Side-chain replacements in a minibinder against a Bacteroidota protein

The target is a mannosyl-glycoprotein endo-beta-N-acetylglucosamidase-like domain-containing protein from Bacteroidota, possibly represented here by a single domain.

Target sequence: MKKIVFALLLLVFNQSVQSQQSNKPKLQAMYDAIKAAGILHPDFVMAQCIQETGWLSCKKCCLRYHNLFGFYIKGNKCKKFESDEECIAYYKTWQDKRYTKWRKKHPKADYYHFLKSVGYATGDKYTAELKPKVAWVRKNLKL

Starting binder sequence: MSFYEAFQLLTDEQKKELEKLADKIAYGNEEAEDKFVELYKKWTGYELEDDNVMVIVIGYIRPDNPDEFIKEVYEEKRKEQ

Predicted starting complex, target first:
């Protein structure tokens, strides 16, 4: 009985780890595309993508519209993009507009503080969920 | 005065006018954003900064209660100062 319980717990843990590893080539390609676009803090931005798309695997989220970062329009509707590249370019334009002036005014603040300041990362729960994903990106994806 | 205290000075009619501009801002309309900042200053005396504009715009788009959302973000920003 105790050995069966331990085996079930290990299977549940291994399934979570296996899901992250099975998507790793897609995650690496996305990280490379984010970096290639010249997006600042690409590790944080990749973590946002992971958070918003469930590791590029969610079927009932904005990912179906190439919306990688959870951009919403009125009515809590997904903004629709024609491609992943269009969405990445949109993020770069948004970041250039919103982040450039902000970081001059807040030179010691990190990108988490920026996301909070614009209302993207509300509440302690969002930040707590994002931080381990940033760490995962830094450990598991190639620069 | 904070951007949230200024928001509380707006009438329901003024908030509806800003909501119409917020929809355009959500689609990337820079002229609508300039008008939003202009009207906010005209009606409240408060000059919005870019990040606070986005807090109000997101508040009109995503949550059911814009005032509660905007208040929550303001309180978080205040704690980090």
């Amino acid at each position: 009985m105790k050995k069966i319980v331990f085996a079930l717990l290990l299977l549940v843990f291994n399934q979570s780890v296996q899901s992250q590893q099975s998507n790793k080539p897609k995650l690496q390609a996305m990280y490379d595309a984010i970096k290639a676009a010249g997006i600042l803090h690409p590790d944080f931005v990749m973590a946002q993508c992971i958070q918003e798309t469930g590791w590029l695997s969610c079927k009932k989220c904005c990912l179906r519209y190439h919306n990688l970062f959870g951009f919403y329009i009125k009515g809590n509707k997904c903004k629709k993009f024609e491609s992943d590249e269009e969405c990445i370019a949109y993020y770069k334009t948004w970041q250039d507009k919103r982040y450039t002036k902000w970081r001059k005014k807040h030179p010691k603040a990190d990108y988490y503080h920026f996301l909070k300041s614009v209302g993207y990362a509300t509440g302690d729960k969002y930040t707590a969920e994002l931080k381990p994903k940033v760490a995962w990106v830094r450990k598991n994806l190639k620069l | 005065m904070s951007f949230y205290e200024a928001f509380q000075l707006l009438t329901d009619e003024q908030k509806k006018e800003l909501e119409k501009l917020a929809d355009k801002i959500a689609y990337g309309n820079e002229e609508a954003e300039d008008k939003f900042v202009e009207l906010y200053k005209k009606w409240t005396g408060y000059e919005l900064e870019d990040d606070n504009v986005m807090v109000i715009v997101i508040g009109y788009i995503r949550p059911d209660n814009p005032d509660e959302f905007i208040k929550e973000v303001y309180e978080e920003k205040r704690k980090e100062q």

All structures and binding changes are computed rather than measured, reflecting how a structure prediction model rates each variant's interface.

The first trial makes D51Y in helix 4 of the binder, and predicted affinity falls. The original aspartate lies against the target's W102, S117 and V118, whereas the tyrosine variant cannot be placed reliably. An aromatic ring may be too bulky for this space. The starting design remains the incumbent, the best design so far.

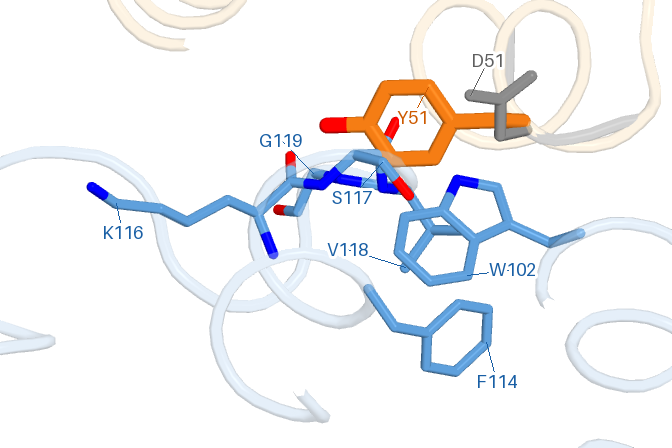
D51Y overlaid on the earlier pose near target W102, S117 and V118, with the old side chain gray, the new one orange and target residues blue. Throughout, dashed lines are the polar contacts of just the one model drawn; the description keeps to bonds found in a majority of the models.

E33L, in helix 3, is predicted to be harmful. The glutamate forms salt bridges with K97 and R98 on a target helix, and with leucine the binding arrangement becomes uncertain. A hydrocarbon side chain cannot pair with these positive charges, which probably explains the loss.

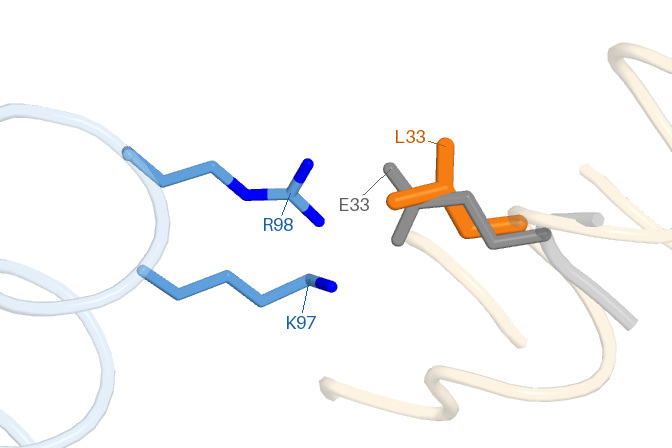
E33L overlaid on the earlier pose beside target K97 and R98.

With V55N in helix 4, computed binding goes down. The valine makes a nonpolar contact with the target's V118, and the variant has no dependable pose. Asparagine is similar in size, but its amide needs hydrogen-bonding partners that a valine surface cannot supply.

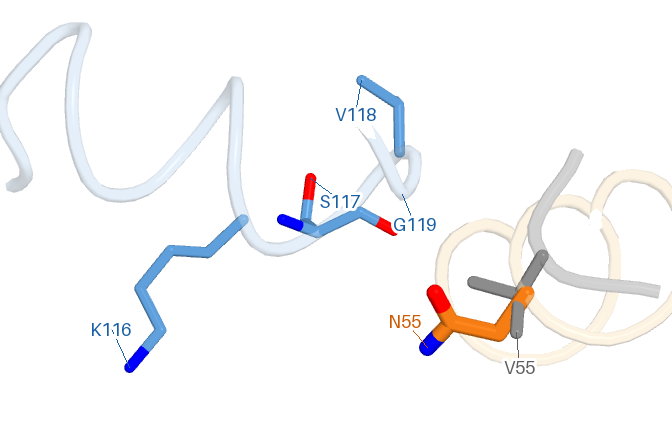
V55N near target S117, V118 and G119.

R62N, farther along that helix, lowers predicted affinity. Arginine rests against Y72 in a target loop, while the model cannot settle on a complex for asparagine. The shorter side chain plausibly lacks the reach to cover the tyrosine ring.

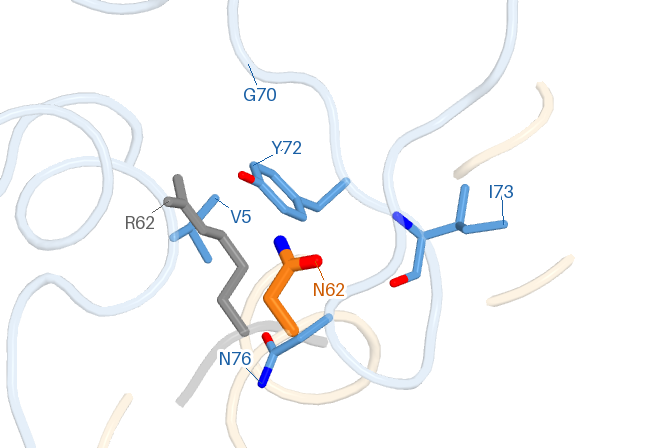
R62N near target Y72, I73 and N76.

The next trial, V73L in helix 5, is predicted to be harmful. The binder's valine only grazes the target's K116, G119 and T122, yet leucine leaves the pose in doubt. Such light contacts explain little, although there may be no room for a longer branch. The starting design is still the incumbent.

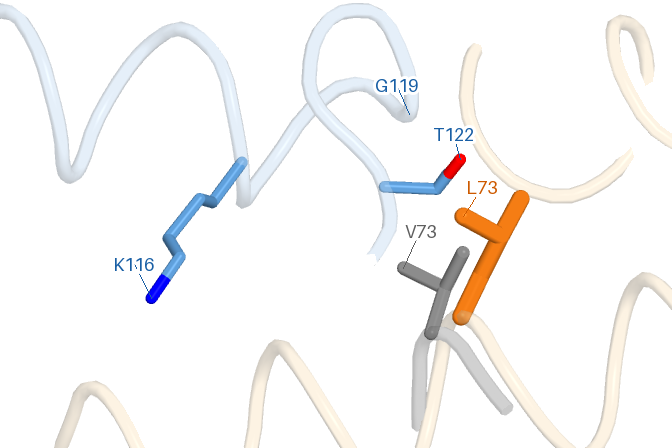
V73L overlaid on the earlier pose near target K116, G119 and T122.

Y27R/D67E changes helices 2 and 5 together, and predicted affinity rises sharply. Arginine keeps the tyrosine's contact with the target's I73, and its backbone now hydrogen-bonds to the target's K79. Position 67 has no persistent target contact with either acid. Elsewhere, the binder's D23 gains a hydrogen bond to the backbone of K74, D50 meets R98 and E80 meets H113, while D51 leaves S117. Position 27 is the more obvious source of the gain, but neither replacement is isolated. Both are carried forward in the new incumbent.

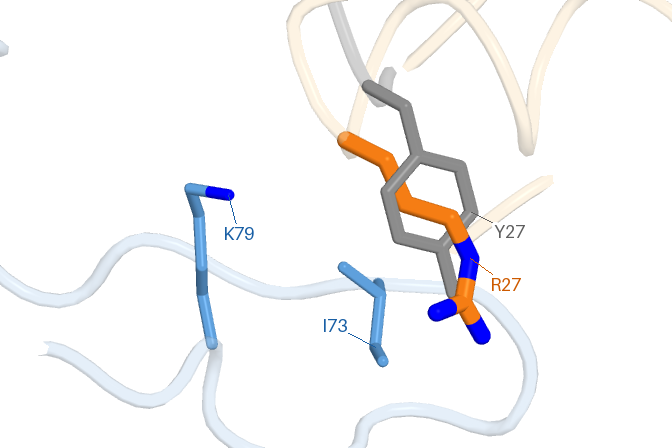
Y27R beside target I73 and K79.

R27S makes computed binding go down. Serine preserves the backbone hydrogen bond to the target's K79 but loses the contact with I73. The binder's D23 also trades its hydrogen bond to the K74 backbone for a salt bridge, and D50 leaves R98 as D51 returns to S117. Position 27 seems to need enough length to reach the isoleucine, so arginine stays.

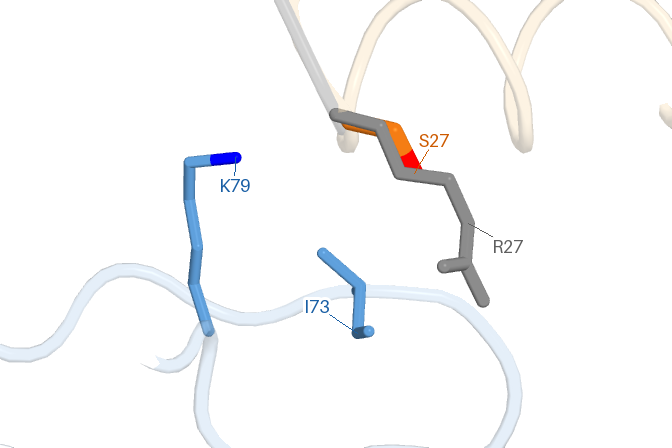
R27S beside target I73 and K79.

The pair I61V/D64K is predicted to be very harmful. In the incumbent, I61 of helix 4 lies against the target's Y72, I73 and K74 and forms backbone-to-backbone hydrogen bonds with G75 and N76. D64 sits in the following binder loop without a lasting target contact. The variant gives no trustworthy complex, and this trial alone cannot say which replacement is responsible.

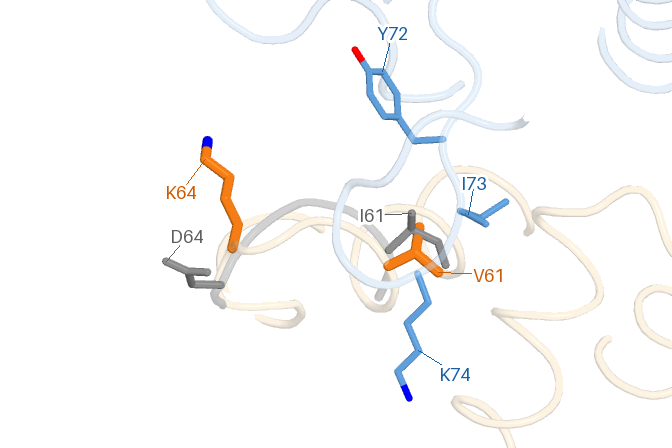
I61V/D64K overlaid on the earlier pose near target Y72, I73 and K74.

Under F69G in helix 5, predicted affinity falls steeply. Phenylalanine covers the target's G119 and T122, and the glycine variant finds no reliable placement. Removing the ring takes away a broad nonpolar surface, and glycine may also loosen the helix that presents it.

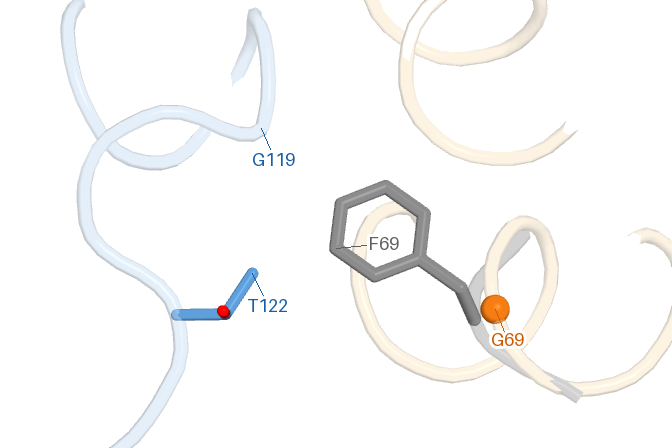
F69G overlaid on the earlier pose near target G119 and T122.

D64K is then tried alone, and computed binding goes down a long way. The pose again becomes uncertain, although the aspartate has no regular partner on the target. Contacts do not explain this, but reversing the charge could disturb the binder's loop or repel the lysine-rich target. This replacement is enough by itself to account for the loss with I61V/D64K.

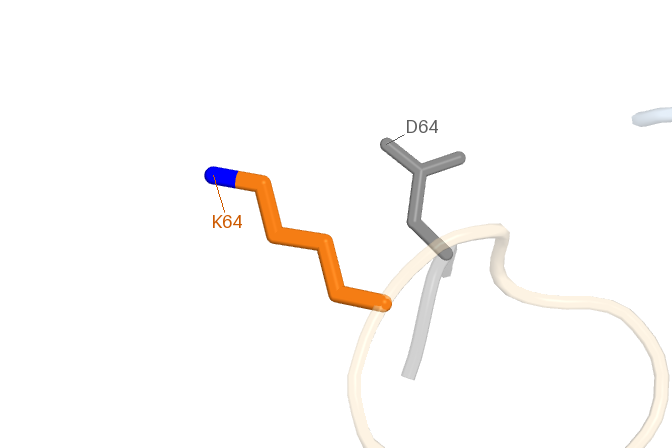
D64K overlaid on the earlier pose, with no target residue close enough to be drawn.

R27K/V73W brings a large fall in predicted affinity. The incumbent's R27 engages the target's I73 and K79, and its V73 now sits against G119. No credible pose emerges for the variant. Lysine preserves the charge and much of the length of arginine, whereas tryptophan greatly enlarges a position where leucine was already unfavorable. Crowding at 73 is therefore a reasonable suspicion, though the effects are not separated.

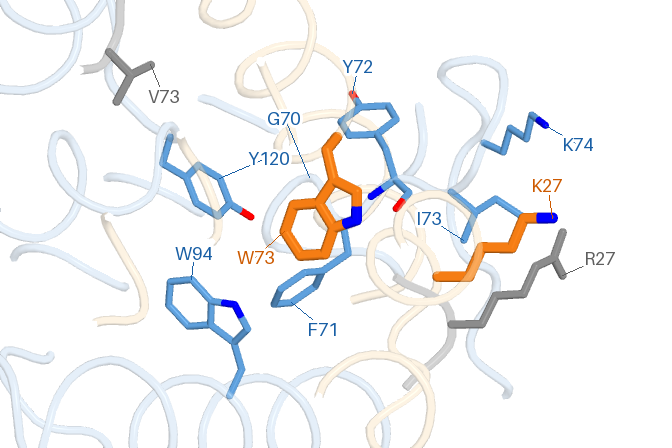
R27K/V73W overlaid on the earlier pose, with target residues including Y72, I73, K74 and W94.

I61V on its own is predicted to be very helpful. Valine gives up the contact with the target's Y72 but retains I73 and K74, along with the backbone hydrogen bonds to G75 and N76. The binder's D51 regains S117, while E80 leaves H113. The contacts offer no clear reason for so large a gain, but the smaller branched side chain may let the backbones fit together more comfortably. This variant becomes the incumbent, and it shows that a useful replacement can be masked by its companion, here D64K.

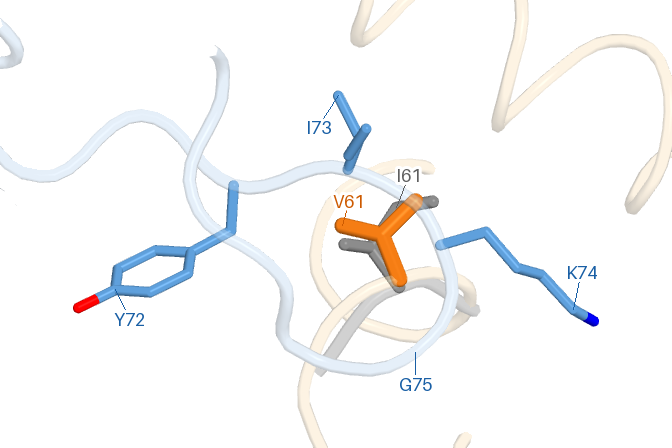
I61V beside target Y72, I73, K74 and G75.

R27E is predicted to be harmless, leaving binding about level. Glutamate maintains both the contact with the target's I73 and the backbone hydrogen bond to K79, and adds a salt bridge to that lysine. Meanwhile, the binder's D23 swaps its hydrogen bond to the K74 backbone for a salt bridge, and A26 loses a backbone hydrogen bond to Y90. These changes may offset each other. Since either charge serves, reach appears to matter more than sign at position 27. The incumbent keeps arginine.

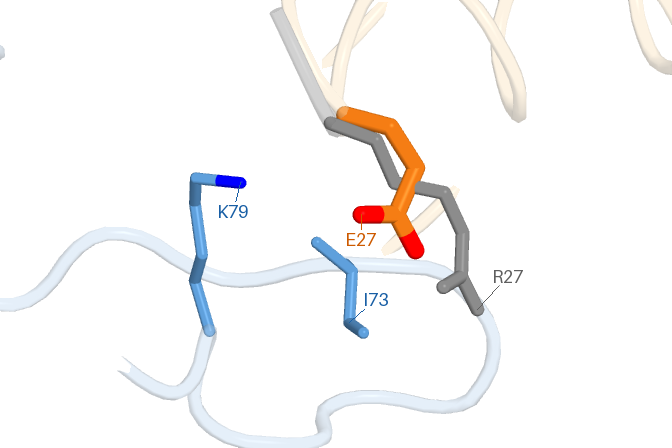
R27E beside target I73 and K79.

When E33L is repeated on the present incumbent, computed binding goes down markedly. Here the glutamate lies along the target's K97 as well as forming salt bridges with K97 and R98, and leucine once more leaves the complex unresolved. A loss in both backgrounds strengthens the case for an acid opposite this basic patch.

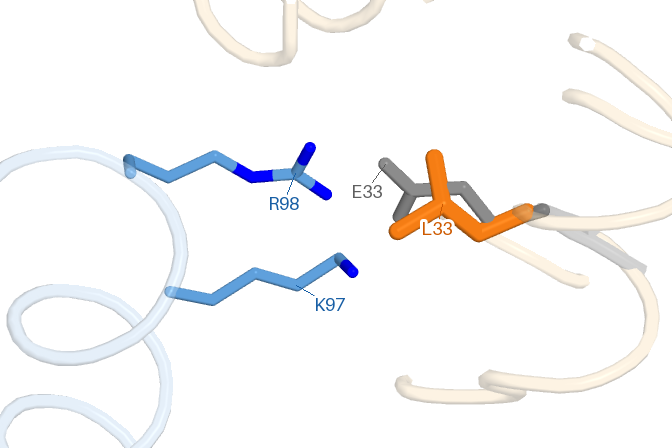
E33L overlaid on the earlier pose next to target K97 and R98.

For E33F/F69W, predicted affinity falls far below the incumbent's. The variant, which cannot be positioned with confidence, removes the acid facing the target's K97 and R98 and enlarges the ring over G119 and T122. Given the leucine results, the lost charge could suffice, so little can be concluded about tryptophan at 69.

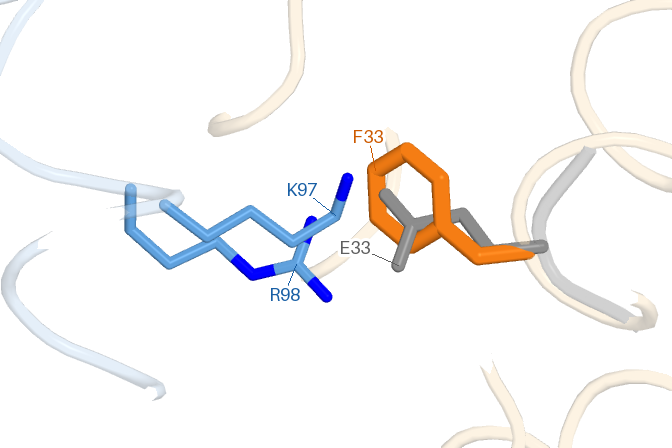
E33F overlaid on the earlier pose near target K97 and R98.

R27E/E49N is predicted to be strongly harmful. The incumbent's R27 meets the target's I73 and K79, while E49, in the loop before helix 4, forms a salt bridge with K105. The variant's pose is unreliable. Because R27E alone was harmless in this background, suspicion falls on E49N, whose shorter, neutral side chain cannot form that bridge, although the replacements might also interact.

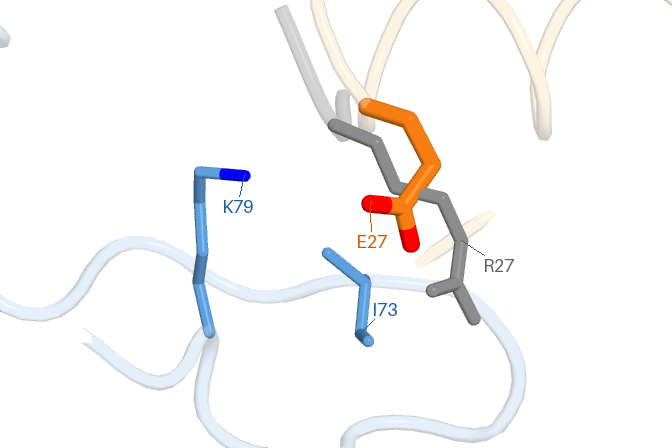
R27E near target I73 and K79.

With D23S/R27I, both in helix 2, computed binding goes down substantially. Serine still touches the target's K74 but lacks the aspartate's hydrogen bond to its backbone. Isoleucine still touches I73, but the backbone hydrogen bond to K79 disappears. Neither replacement can be singled out, but together they suggest that simple contact with this target loop is insufficient without the polar links. The incumbent is unchanged.

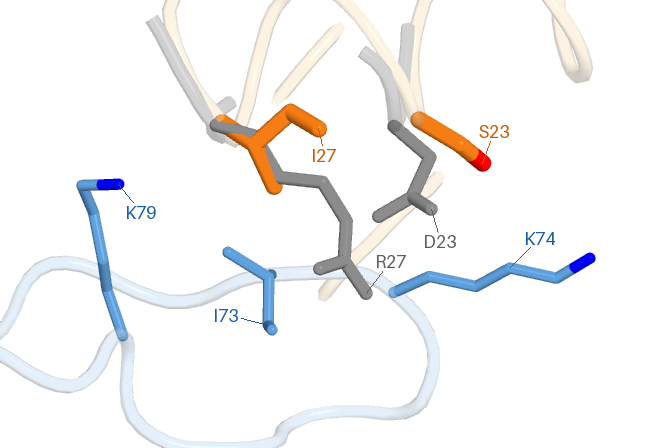
D23S/R27I beside target I73, K74 and K79.

R62L/F69Y causes a severe drop in predicted affinity. In the incumbent, R62 lies against the target's Y72 and hydrogen-bonds to N76, and F69 covers G119 and T122. The model finds no convincing arrangement for the variant. Leucine cannot make the side-chain hydrogen bonds of arginine, and tyrosine adds a hydroxyl that may be hard to accommodate, so either could contribute.

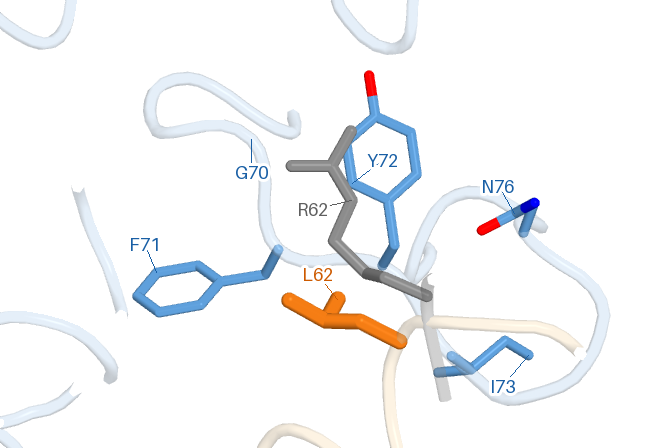
R62L near target F71, Y72 and N76.

M54W, in helix 4, raises predicted affinity. Methionine touches the target's R98 and V118, and tryptophan keeps these contacts while extending to F71 and W94. The binder's D50 also gains a close contact and a salt bridge with K97, as E33 loses its packing against that residue. The broad indole ring appears to fill an aromatic-lined space that methionine only partly occupies. This variant becomes the incumbent.

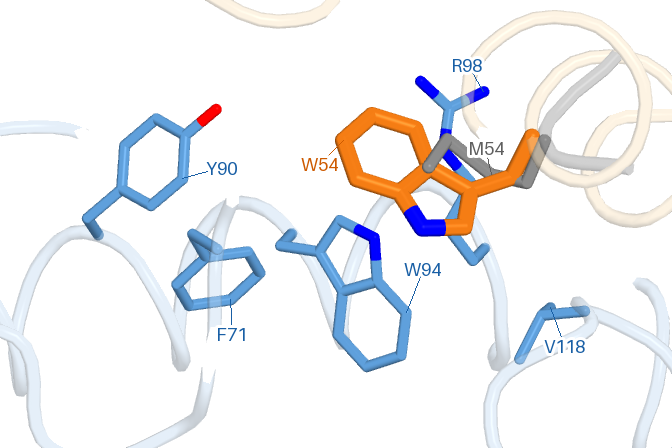
M54W among target F71, Y90, W94, R98 and V118.

The best design overall thus carries Y27R/M54W/I61V/D67E. Its interface is modelled with confidence, and its predicted binding is much stronger than that of the starting design.

Final binder sequence: MSFYEAFQLLTDEQKKELEKLADKIARGNEEAEDKFVELYKKWTGYELEDDNVWVIVIGYVRPDNPEEFIKEVYEEKRKEQ

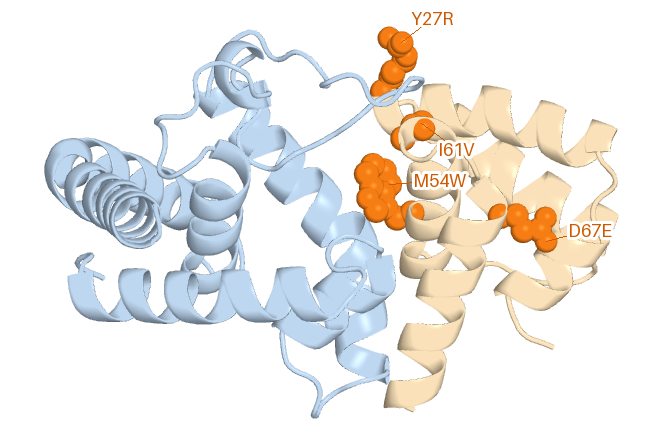
The whole final complex, with the target pale blue, the binder pale orange and the side chains that differ from the start as orange spheres.

Against this target, the predictions favor a largely nonpolar center built on binder helices 4 and 5. Position 54 suits a large aromatic side chain reaching the target's F71, W94, R98 and V118. Valine at 55 meets V118, while I58, F69 and the binder's V73 gather over G119. Along the target loop from Y72 to K79, the predictions favor valine over isoleucine at 61, with its backbone bonded to G75 and N76, and arginine at 62 against Y72 and N76. Position 27 suits a long polar side chain, arginine or glutamate, that reaches the target's I73 while its backbone bonds to K79.

Around this center, the predictions favor acids facing the target's basic residues: E33 at R98, the best supported by the trials, and E49 at K105. D23 at K74, D50 at K97 and E80 at K116 fit the same pattern but are not tested individually. The changes to avoid are loss of the acid at 33, extra bulk at 51 or 73, a polar amide at 55, short side chains at 27, 62 or 69, and lysine at 64, which is predicted to be costly even though the aspartate it replaces makes no steady contact with the target.